Designing a minibinder against the toxin RelE

The target was RelE, an addiction module toxin from the Microgenomates group. Its binding site combined a helix bearing charged and aromatic side chains with neighboring loops and strands.

Target sequence: MARVEYYTSPDGKKPVEKFLKTCTPAQETKIIRQLQYIQEFGLTPAIPNLKKVQGTPLWELRILGRDNVRILCAPIRKDVILVLQIFIKKKMKTSKRELTLARRRYQEEVNQ

The starting binder, a helical protein of 83 residues: SSKEFIENAEKLLEIVKNSESVEEAIKAVEEEIKKMKLKPAIFLGEQIVLDLKEGIEDDFAEEYRSEIIKMLEDLIERVKAAQ

Predicted complex (target, then binder):
């Protein structure tokens, strides 16, 4: 069983949780359910719509539906998985900016 | 076990692919979940039901069905490759 935590900046801001509050109830429910799956079973091949981001320690979850919601996360400690970013992918290239941000947040966490 | 998960996922795929309608797929997945003992497989089946129901509400049912099929095929392949 893993703990799922949300990124908190060094000055205490919680941008991922703030974004989640802007989601519709349907979007939030789907996101929370997927994170519960990860919490219960860990980051395994059996997680639906999960992909490793090649060349990084990050994983990407695609939330099924018209909204094209994506979650970027990574293991940061034994049994702790950090949600680094949640975003809506509007175009193929949108992911590059979000990945860059998530990688920076990951480095902040592992360099503490 | 991975073998049991694959068997469960393959059955869910068969149901979603071959049901006459999305409504029939929902009912059949709900019945199949009752036969399952493996928690990850039960959770997967429950997620499929929720997604299919959302597809109906959004008037996007066949697109959701198609996405679920693709997800299950990829999932089964990934779990088999991890053996």
């Amino acid at each position: 069983m893993a703990r799922v935590e949300y990124y908190t900046s060094p000055d205490g801001k919680k941008p991922v949780e703030k974004f989640l509050k802007t989601c519709t109830p349907a979007q939030e429910t789907k996101i929370i359910r997927q994170l519960q799956y990860i919490q219960e079973f860990g980051l395994t091949p059996a997680i639906p719509n999960l992909k490793k981001v090649q060349g990084t320690p990050l994983w990407e979850l695609r939330i099924l539906g018209r909204d094209n919601v994506r979650i970027l996360c990574a293991p940061i400690r034994k049994d702790v998985i950090l949600v680094l970013q949640i975003f809506i992918k509007k175009k193929m290239k949108t992911s590059k900016r979000e990945l860059t941000l998530a990688r920076r947040r990951y480095q902040e966490e592992v360099n503490q | 076990s991975s073998k049991e998960f694959i068997e469960n996922a393959e059955k869910l795929l068969e149901i979603v692919k071959n049901s006459e309608s999305v409504e029939e797929a929902i009912k059949a997945v709900e019945e199949e979940i009752k036969k399952m003992k493996l928690k990850p497989a039960i959770f997967l089946g429950e997620q499929i039901v929720l997604d299919l129901k959302e597809g109906i509400e959004d008037d996007f049912a066949e697109e959701y069905r198609s996405e679920i099929i693709k997800m299950l095929e990829d999932l089964i392949e990934r779990v088999k490759a991890a053996q």

In the starting model, binder helix 3 lay against target Lys30, Arg33, Tyr37 and Phe41. Helix 4 covered the target's Pro45 to Asn49 loop and its Arg62 to Arg66 stretch. All structures and binding effects here were computed, not measured, so read them as predictions. Each design was made from the best one so far, called the parent sequence.

1. After Y64E, the binder was predicted to hold the target more loosely than the parent sequence did. Binder Tyr64 had rested on target Gly65, and the glutamate variant could not be placed reliably. Glycine leaves its backbone exposed, which may suit a flat ring better than a charged group.

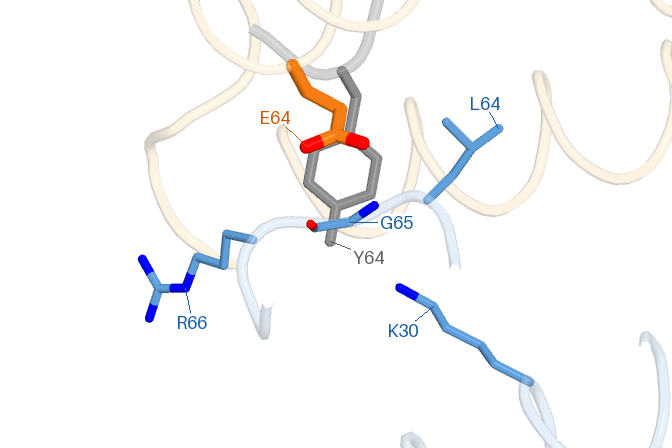
Y64E near target Lys30, Leu64, Gly65 and Arg66, with the old side chain in gray, the new one in orange and target residues in blue. Throughout, dashed lines are the polar contacts of just the one model drawn; the text counts only contacts that most of the models share.

2. For P40M, the computed verdict was an improved binder. Binder Pro40 had touched target Phe41 and made a backbone hydrogen bond to Tyr37. Methionine kept both and also packed against target Tyr37 and Ala46, suggesting that its longer nonpolar side chain filled this patch better. P40M was carried forward.

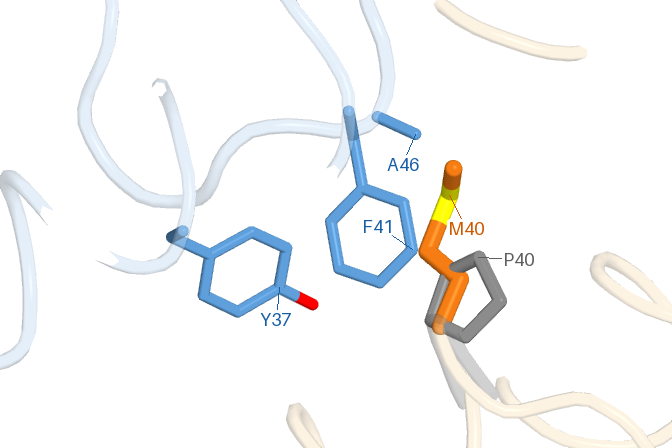
P40M beside target Tyr37, Phe41 and Ala46.

3. In silico, the M40L/F43L variant's affinity declined sharply relative to the parent sequence. Binder Met40 and Phe43 had both leaned on target Tyr37 and Phe41, and no dependable arrangement emerged with the leucines. Being hydrophobic was apparently not enough, though neither mutation could be blamed individually.

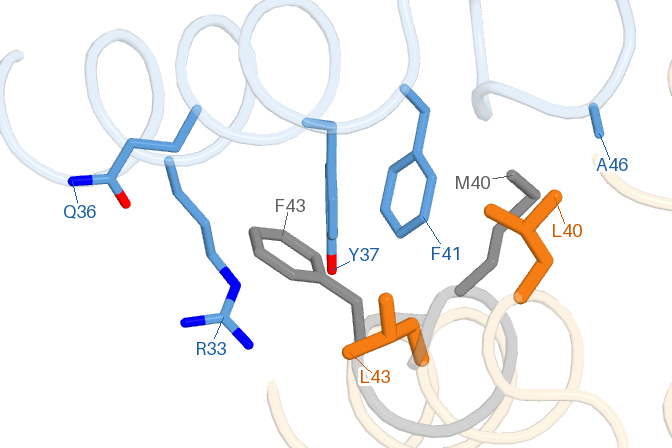
M40L/F43L with target Arg33, Gln36, Tyr37, Phe41 and Ala46.

4. With the parent sequence as the baseline, F60Y left predicted affinity about level. Either ring at binder position 60 lay against target Arg66, so the added hydroxyl seemed to matter little. Contacts shifted along helix 3 without a net benefit, and the mutation was not adopted in this round.

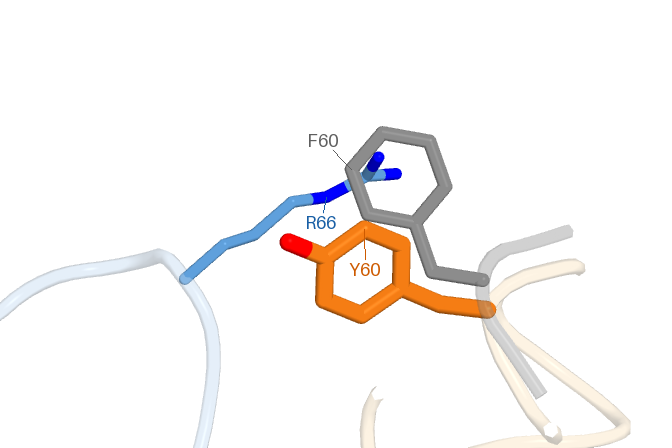
F60Y next to target Arg66.

5. The short version for K39W: likely much worse binding. Binder Lys39 had packed against target Phe41, and the variant had no trustworthy bound position. Lysine's slim, flexible stem can lie along an aromatic ring, whereas tryptophan may have been too bulky here.

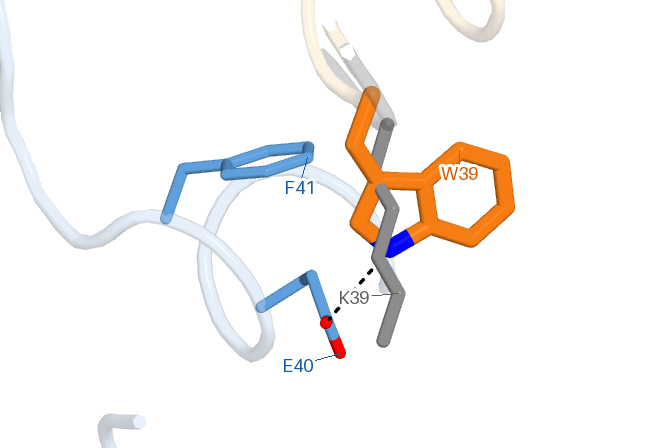
K39W near target Glu40 and Phe41.

6. When M40D/E67S was introduced, the predicted verdict for binding was severe impairment. Binder Met40 had covered target Tyr37, Phe41 and Ala46, while binder Glu67 had formed a salt bridge with target Arg62 and touched Leu64. The new complex was too uncertain to interpret. Putting charge on a nonpolar patch and removing a charge pair were both plausible costs.

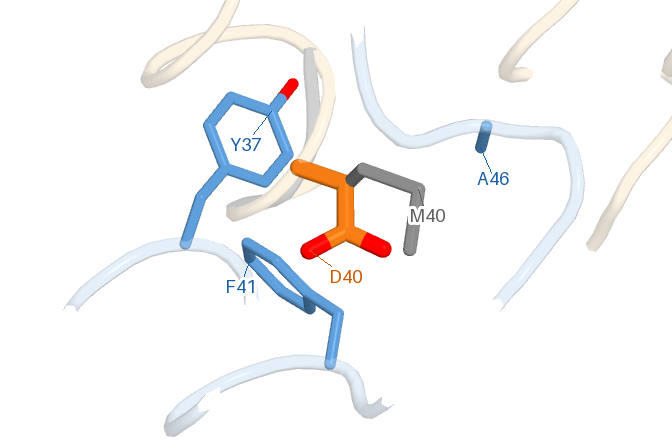
M40D with target Tyr37, Phe41 and Ala46, the variant overlaid on the earlier design's pose.

7. After R78K, the modeled binder held the target more tightly than the parent sequence did. Binder Arg78 had touched target Pro45 and hydrogen-bonded to the backbones of Pro45 and Ile47. Lysine bonded to the backbone of target Leu50 instead, perhaps an easier fit for its compact amine. Binder Leu44 also gained a backbone hydrogen bond to target Tyr37. R78K was kept.

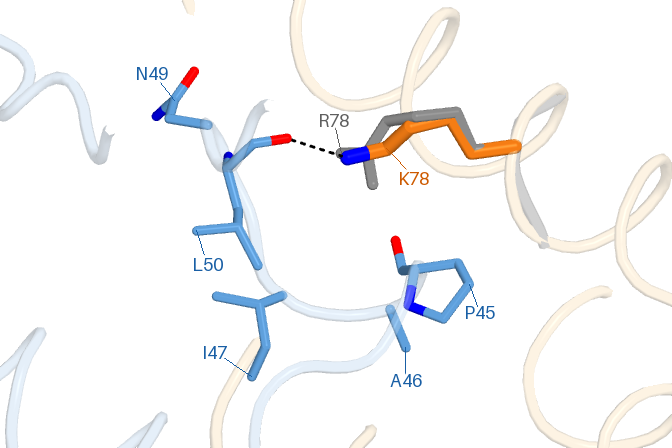
R78K among target Pro45, Ala46, Ile47, Asn49 and Leu50.

8. For F43N/E46D/M71F, the computed verdict was a greatly impaired binder. Binder Phe43 had sat on target Tyr37 and Phe41, Glu46 had paired with target Arg33, and Met71 had met target Pro48 and Asn49. The variant gave no convincing complex. A missing ring at 43 or a misfitting one at 71 could have contributed, but the effects were inseparable.

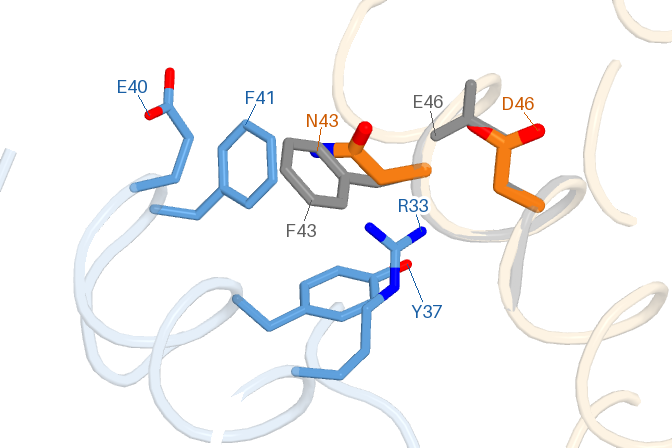
F43N and E46D with target Arg33, Tyr37, Glu40 and Phe41, the variant overlaid on the earlier design's pose.

9. In silico, the F43W/L75V variant's affinity improved over the parent sequence. Binder Trp43 retained phenylalanine's contacts with target Arg33, Tyr37 and Phe41 and extended to Gln36. Binder Val75 touched target Ala46, as leucine had. Wider coverage by the larger ring was a reasonable explanation, although neither mutation was tested alone. Both were carried forward.

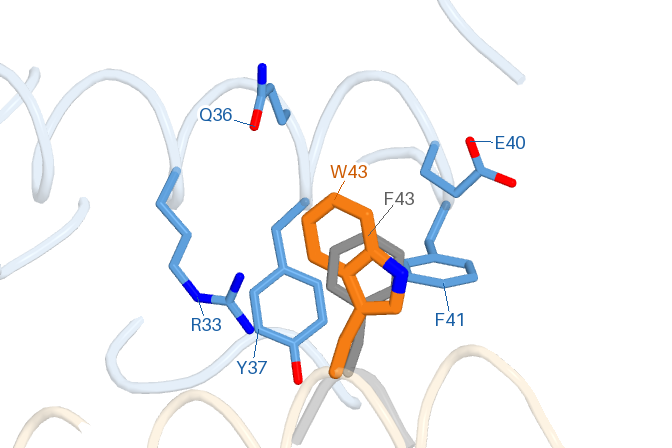
F43W with target Arg33, Gln36, Tyr37, Glu40 and Phe41.

10. Against the parent sequence, E54D/I68V lowered predicted affinity. Binder Asp54 preserved the salt bridge to target Lys30 but lost glutamate's packing against it. Binder position 68 only grazed target Leu64, before and after. Each side chain lost a carbon, and either trim might have loosened the fit.

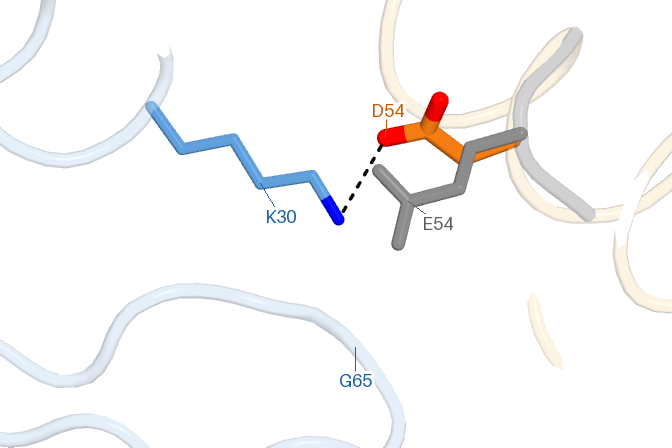
E54D near target Lys30 and Gly65.

11. The short version for F5H: likely no change in modeled binding. Binder Phe5 had packed against target Ala46, which histidine hardly reached, while binder Trp43 and Leu44 picked up contacts with target Glu40 and Pro48, respectively. Position 5 looked peripheral, and phenylalanine stayed.

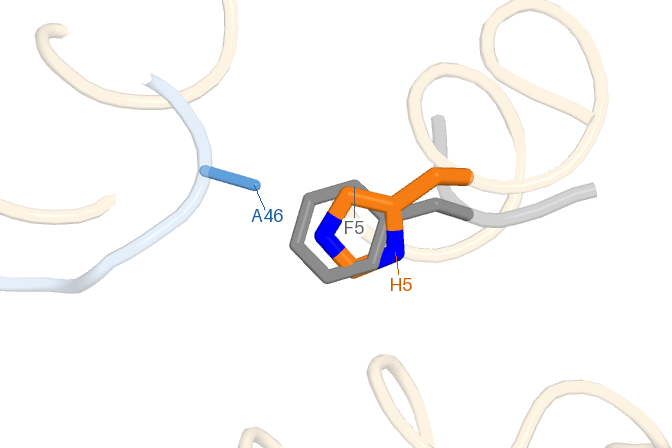
F5H beside target Ala46.

12. When M71L was introduced, the predicted verdict for binding was a large impairment. Binder Leu71 still met target Pro48 and Asn49, as methionine had, and contacts even appeared elsewhere. The contacts therefore did not explain the drop. Possibly unbranched methionine followed the loop's shape in a way leucine could not.

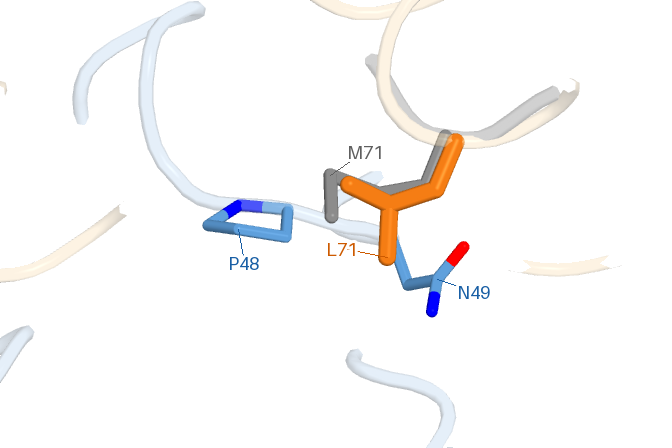
M71L against target Pro48 and Asn49.

13. After E30K/E46I/F60Y, the binder was expected to grip more tightly than the parent sequence. Binder position 30 had no lasting target contact in either form, Ile46 gave up glutamate's salt bridge to target Arg33, and Tyr60 stayed on target Arg66. Elsewhere some hydrogen bonds disappeared, while binder Lys39 and Trp43 gained packing with target Glu40, and binder Leu44 with target Pro48. F60Y alone had been neutral earlier, hinting at a role for the other mutations or the combination. All three were kept.

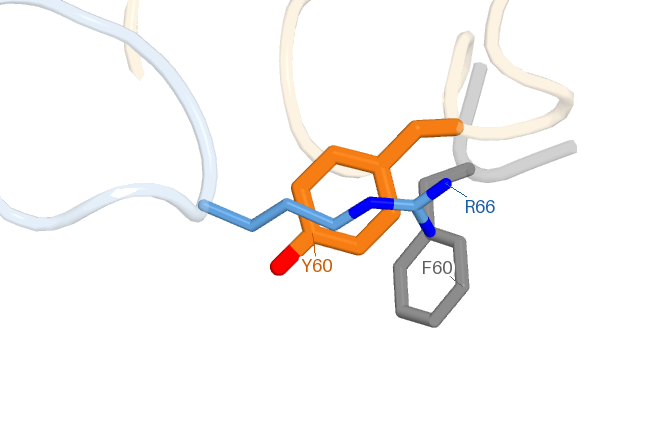
F60Y alongside target Arg66.

14. For Q47N/L50E/D51E, the computed verdict was an impaired binder. Binder position 47 switched its hydrogen bond from target Gln34 to Arg33, position 50 still touched Arg33, and position 51 lost its salt bridge to that arginine. The bridge to target Lys30 also passed from binder Glu54 to Asp58. Extra negative charge near an arginine seemed no substitute for a well-placed pair.

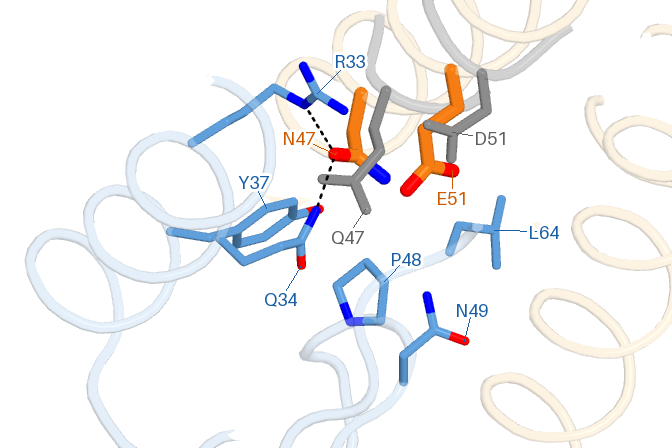
Q47N and D51E with target Arg33, Gln34, Tyr37 and Leu64.

15. In silico, the affinity of D51E alone declined relative to the parent sequence. Binder Glu51 stayed against target Leu64 but again lacked the salt bridge to Arg33, and several other helix 3 contacts fell away. Since the charge was unchanged, aspartate's shorter reach probably mattered. This mutation might also have accounted for the previous result.

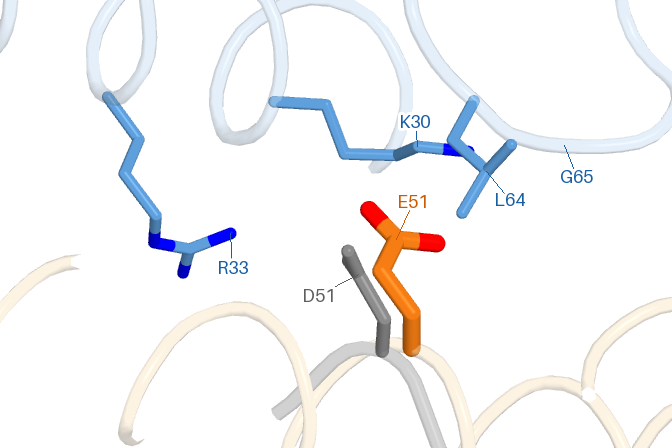
D51E near target Lys30, Arg33, Leu64 and Gly65.

16. With the parent sequence as the baseline, W43M lowered predicted affinity. Binder Met43 still touched target Tyr37 and Phe41 and made a backbone hydrogen bond to Tyr37, but it lost tryptophan's contacts with target Gln36 and Glu40. That supported the idea that this surface rewarded a broad ring.

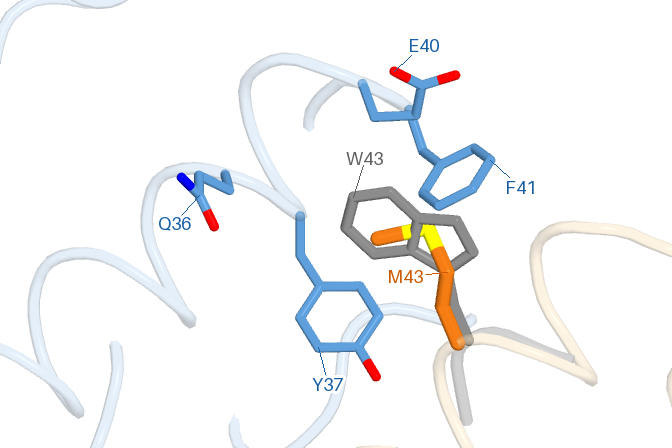
W43M with target Gln36, Tyr37, Glu40 and Phe41.

17. The short version for M40I: no real change in expected binding. Binder Ile40 covered target Phe41 and Ala46, as methionine did, and regained a backbone hydrogen bond to Tyr37. The position apparently had room for this branched nonpolar side chain too. Methionine remained.

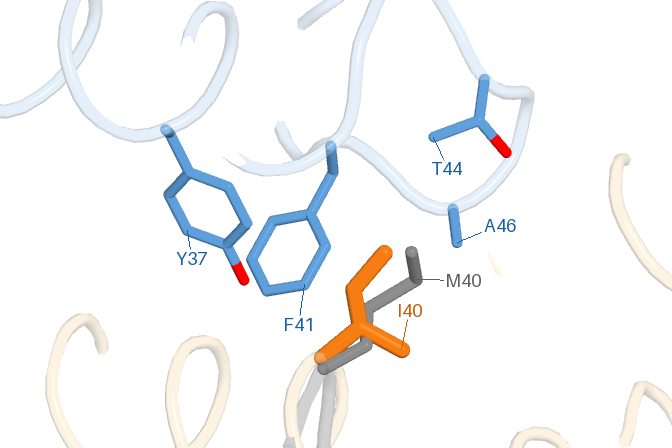
M40I among target Tyr37, Phe41, Thr44 and Ala46.

18. When Q47E was introduced, the predicted verdict for binding was impairment. Binder Gln47 had hydrogen-bonded to target Gln34 and lain against Tyr37. Glutamate traded both for a salt bridge with target Arg33. Binder Asp51 already paired with that arginine in the parent sequence, so another acid may have offered less than the neutral amide.

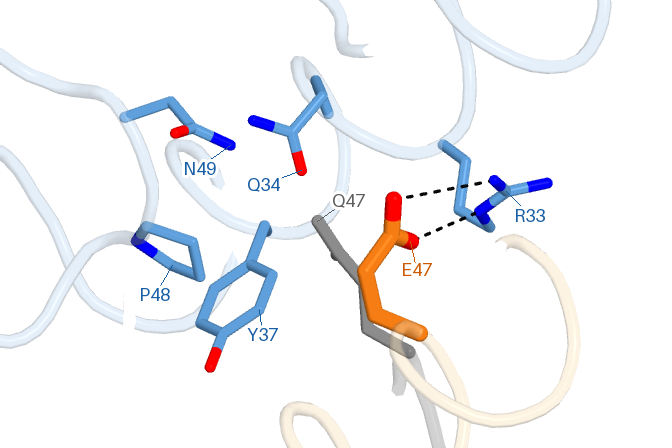
Q47E near target Arg33, Gln34, Tyr37, Pro48 and Asn49.

19. After I68M, the modeled binder held on more loosely than the parent sequence. Both side chains touched target Leu64, while target Pro48 exchanged its contact with binder Leu44 for one with Gln47. Methionine may have nudged the helices, but the contacts offered no clear cause.

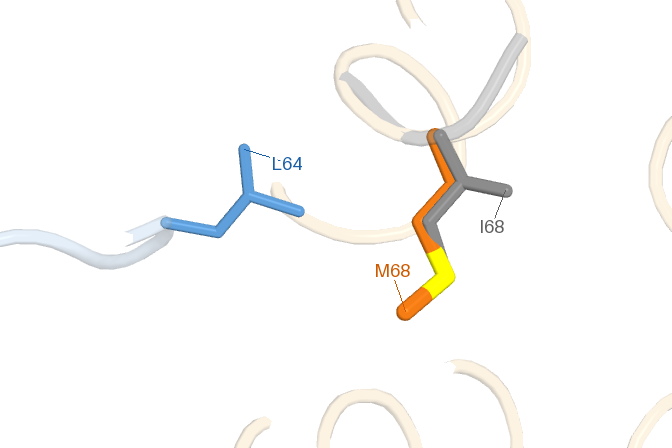
I68M beside target Leu64.

The best overall was design 13, which carried E30K/P40M/F43W/E46I/F60Y/L75V/R78K. It was predicted to bind far better than the starting binder, and its interface was modeled with confidence.

Final sequence: SSKEFIENAEKLLEIVKNSESVEEAIKAVKEEIKKMKLKMAIWLGIQIVLDLKEGIEDDYAEEYRSEIIKMLEDVIEKVKAAQ

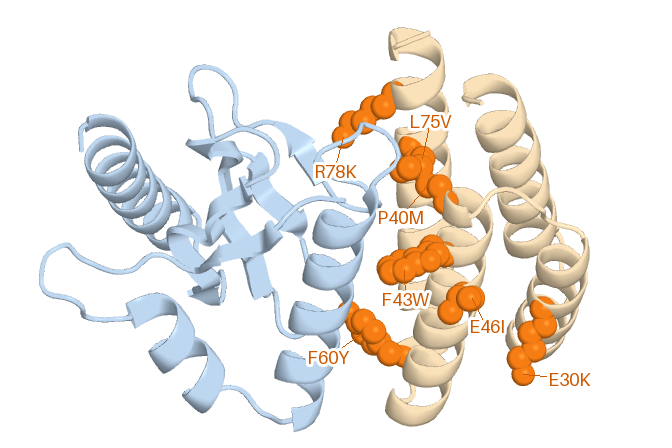
The final complex, with the target in pale blue, the binder in pale orange and side chains that differ from the start as orange spheres.

What did this target want? Around target Tyr37 and Phe41, the predictions favored well-fitted nonpolar cover: tryptophan at binder position 43, methionine or isoleucine at 40, and a slender lysine at 39. Along the polar part of that target helix, they favored binder Gln47 for target Gln34 and the short Asp51 for target Arg33. Binder Glu54 paired with target Lys30, though it was never varied alone.

On binder helix 4, the predictions favored Met71 against target Pro48 and Asn49, Lys78 at the backbone of target Leu50, and Tyr64 and Ile68 around target Leu64 and Gly65. The best model also had binder Glu67 paired with target Arg62, and binder Val75 and Val79 over target Ala46, although their separate contributions were untested.

The predictions argued against tryptophan at binder position 39, glutamate at 47 or 64, a smaller side chain at 43 and methionine at 68. They also warned against assuming that similar residues were interchangeable, since D51E lowered predicted affinity and M71L lowered it sharply.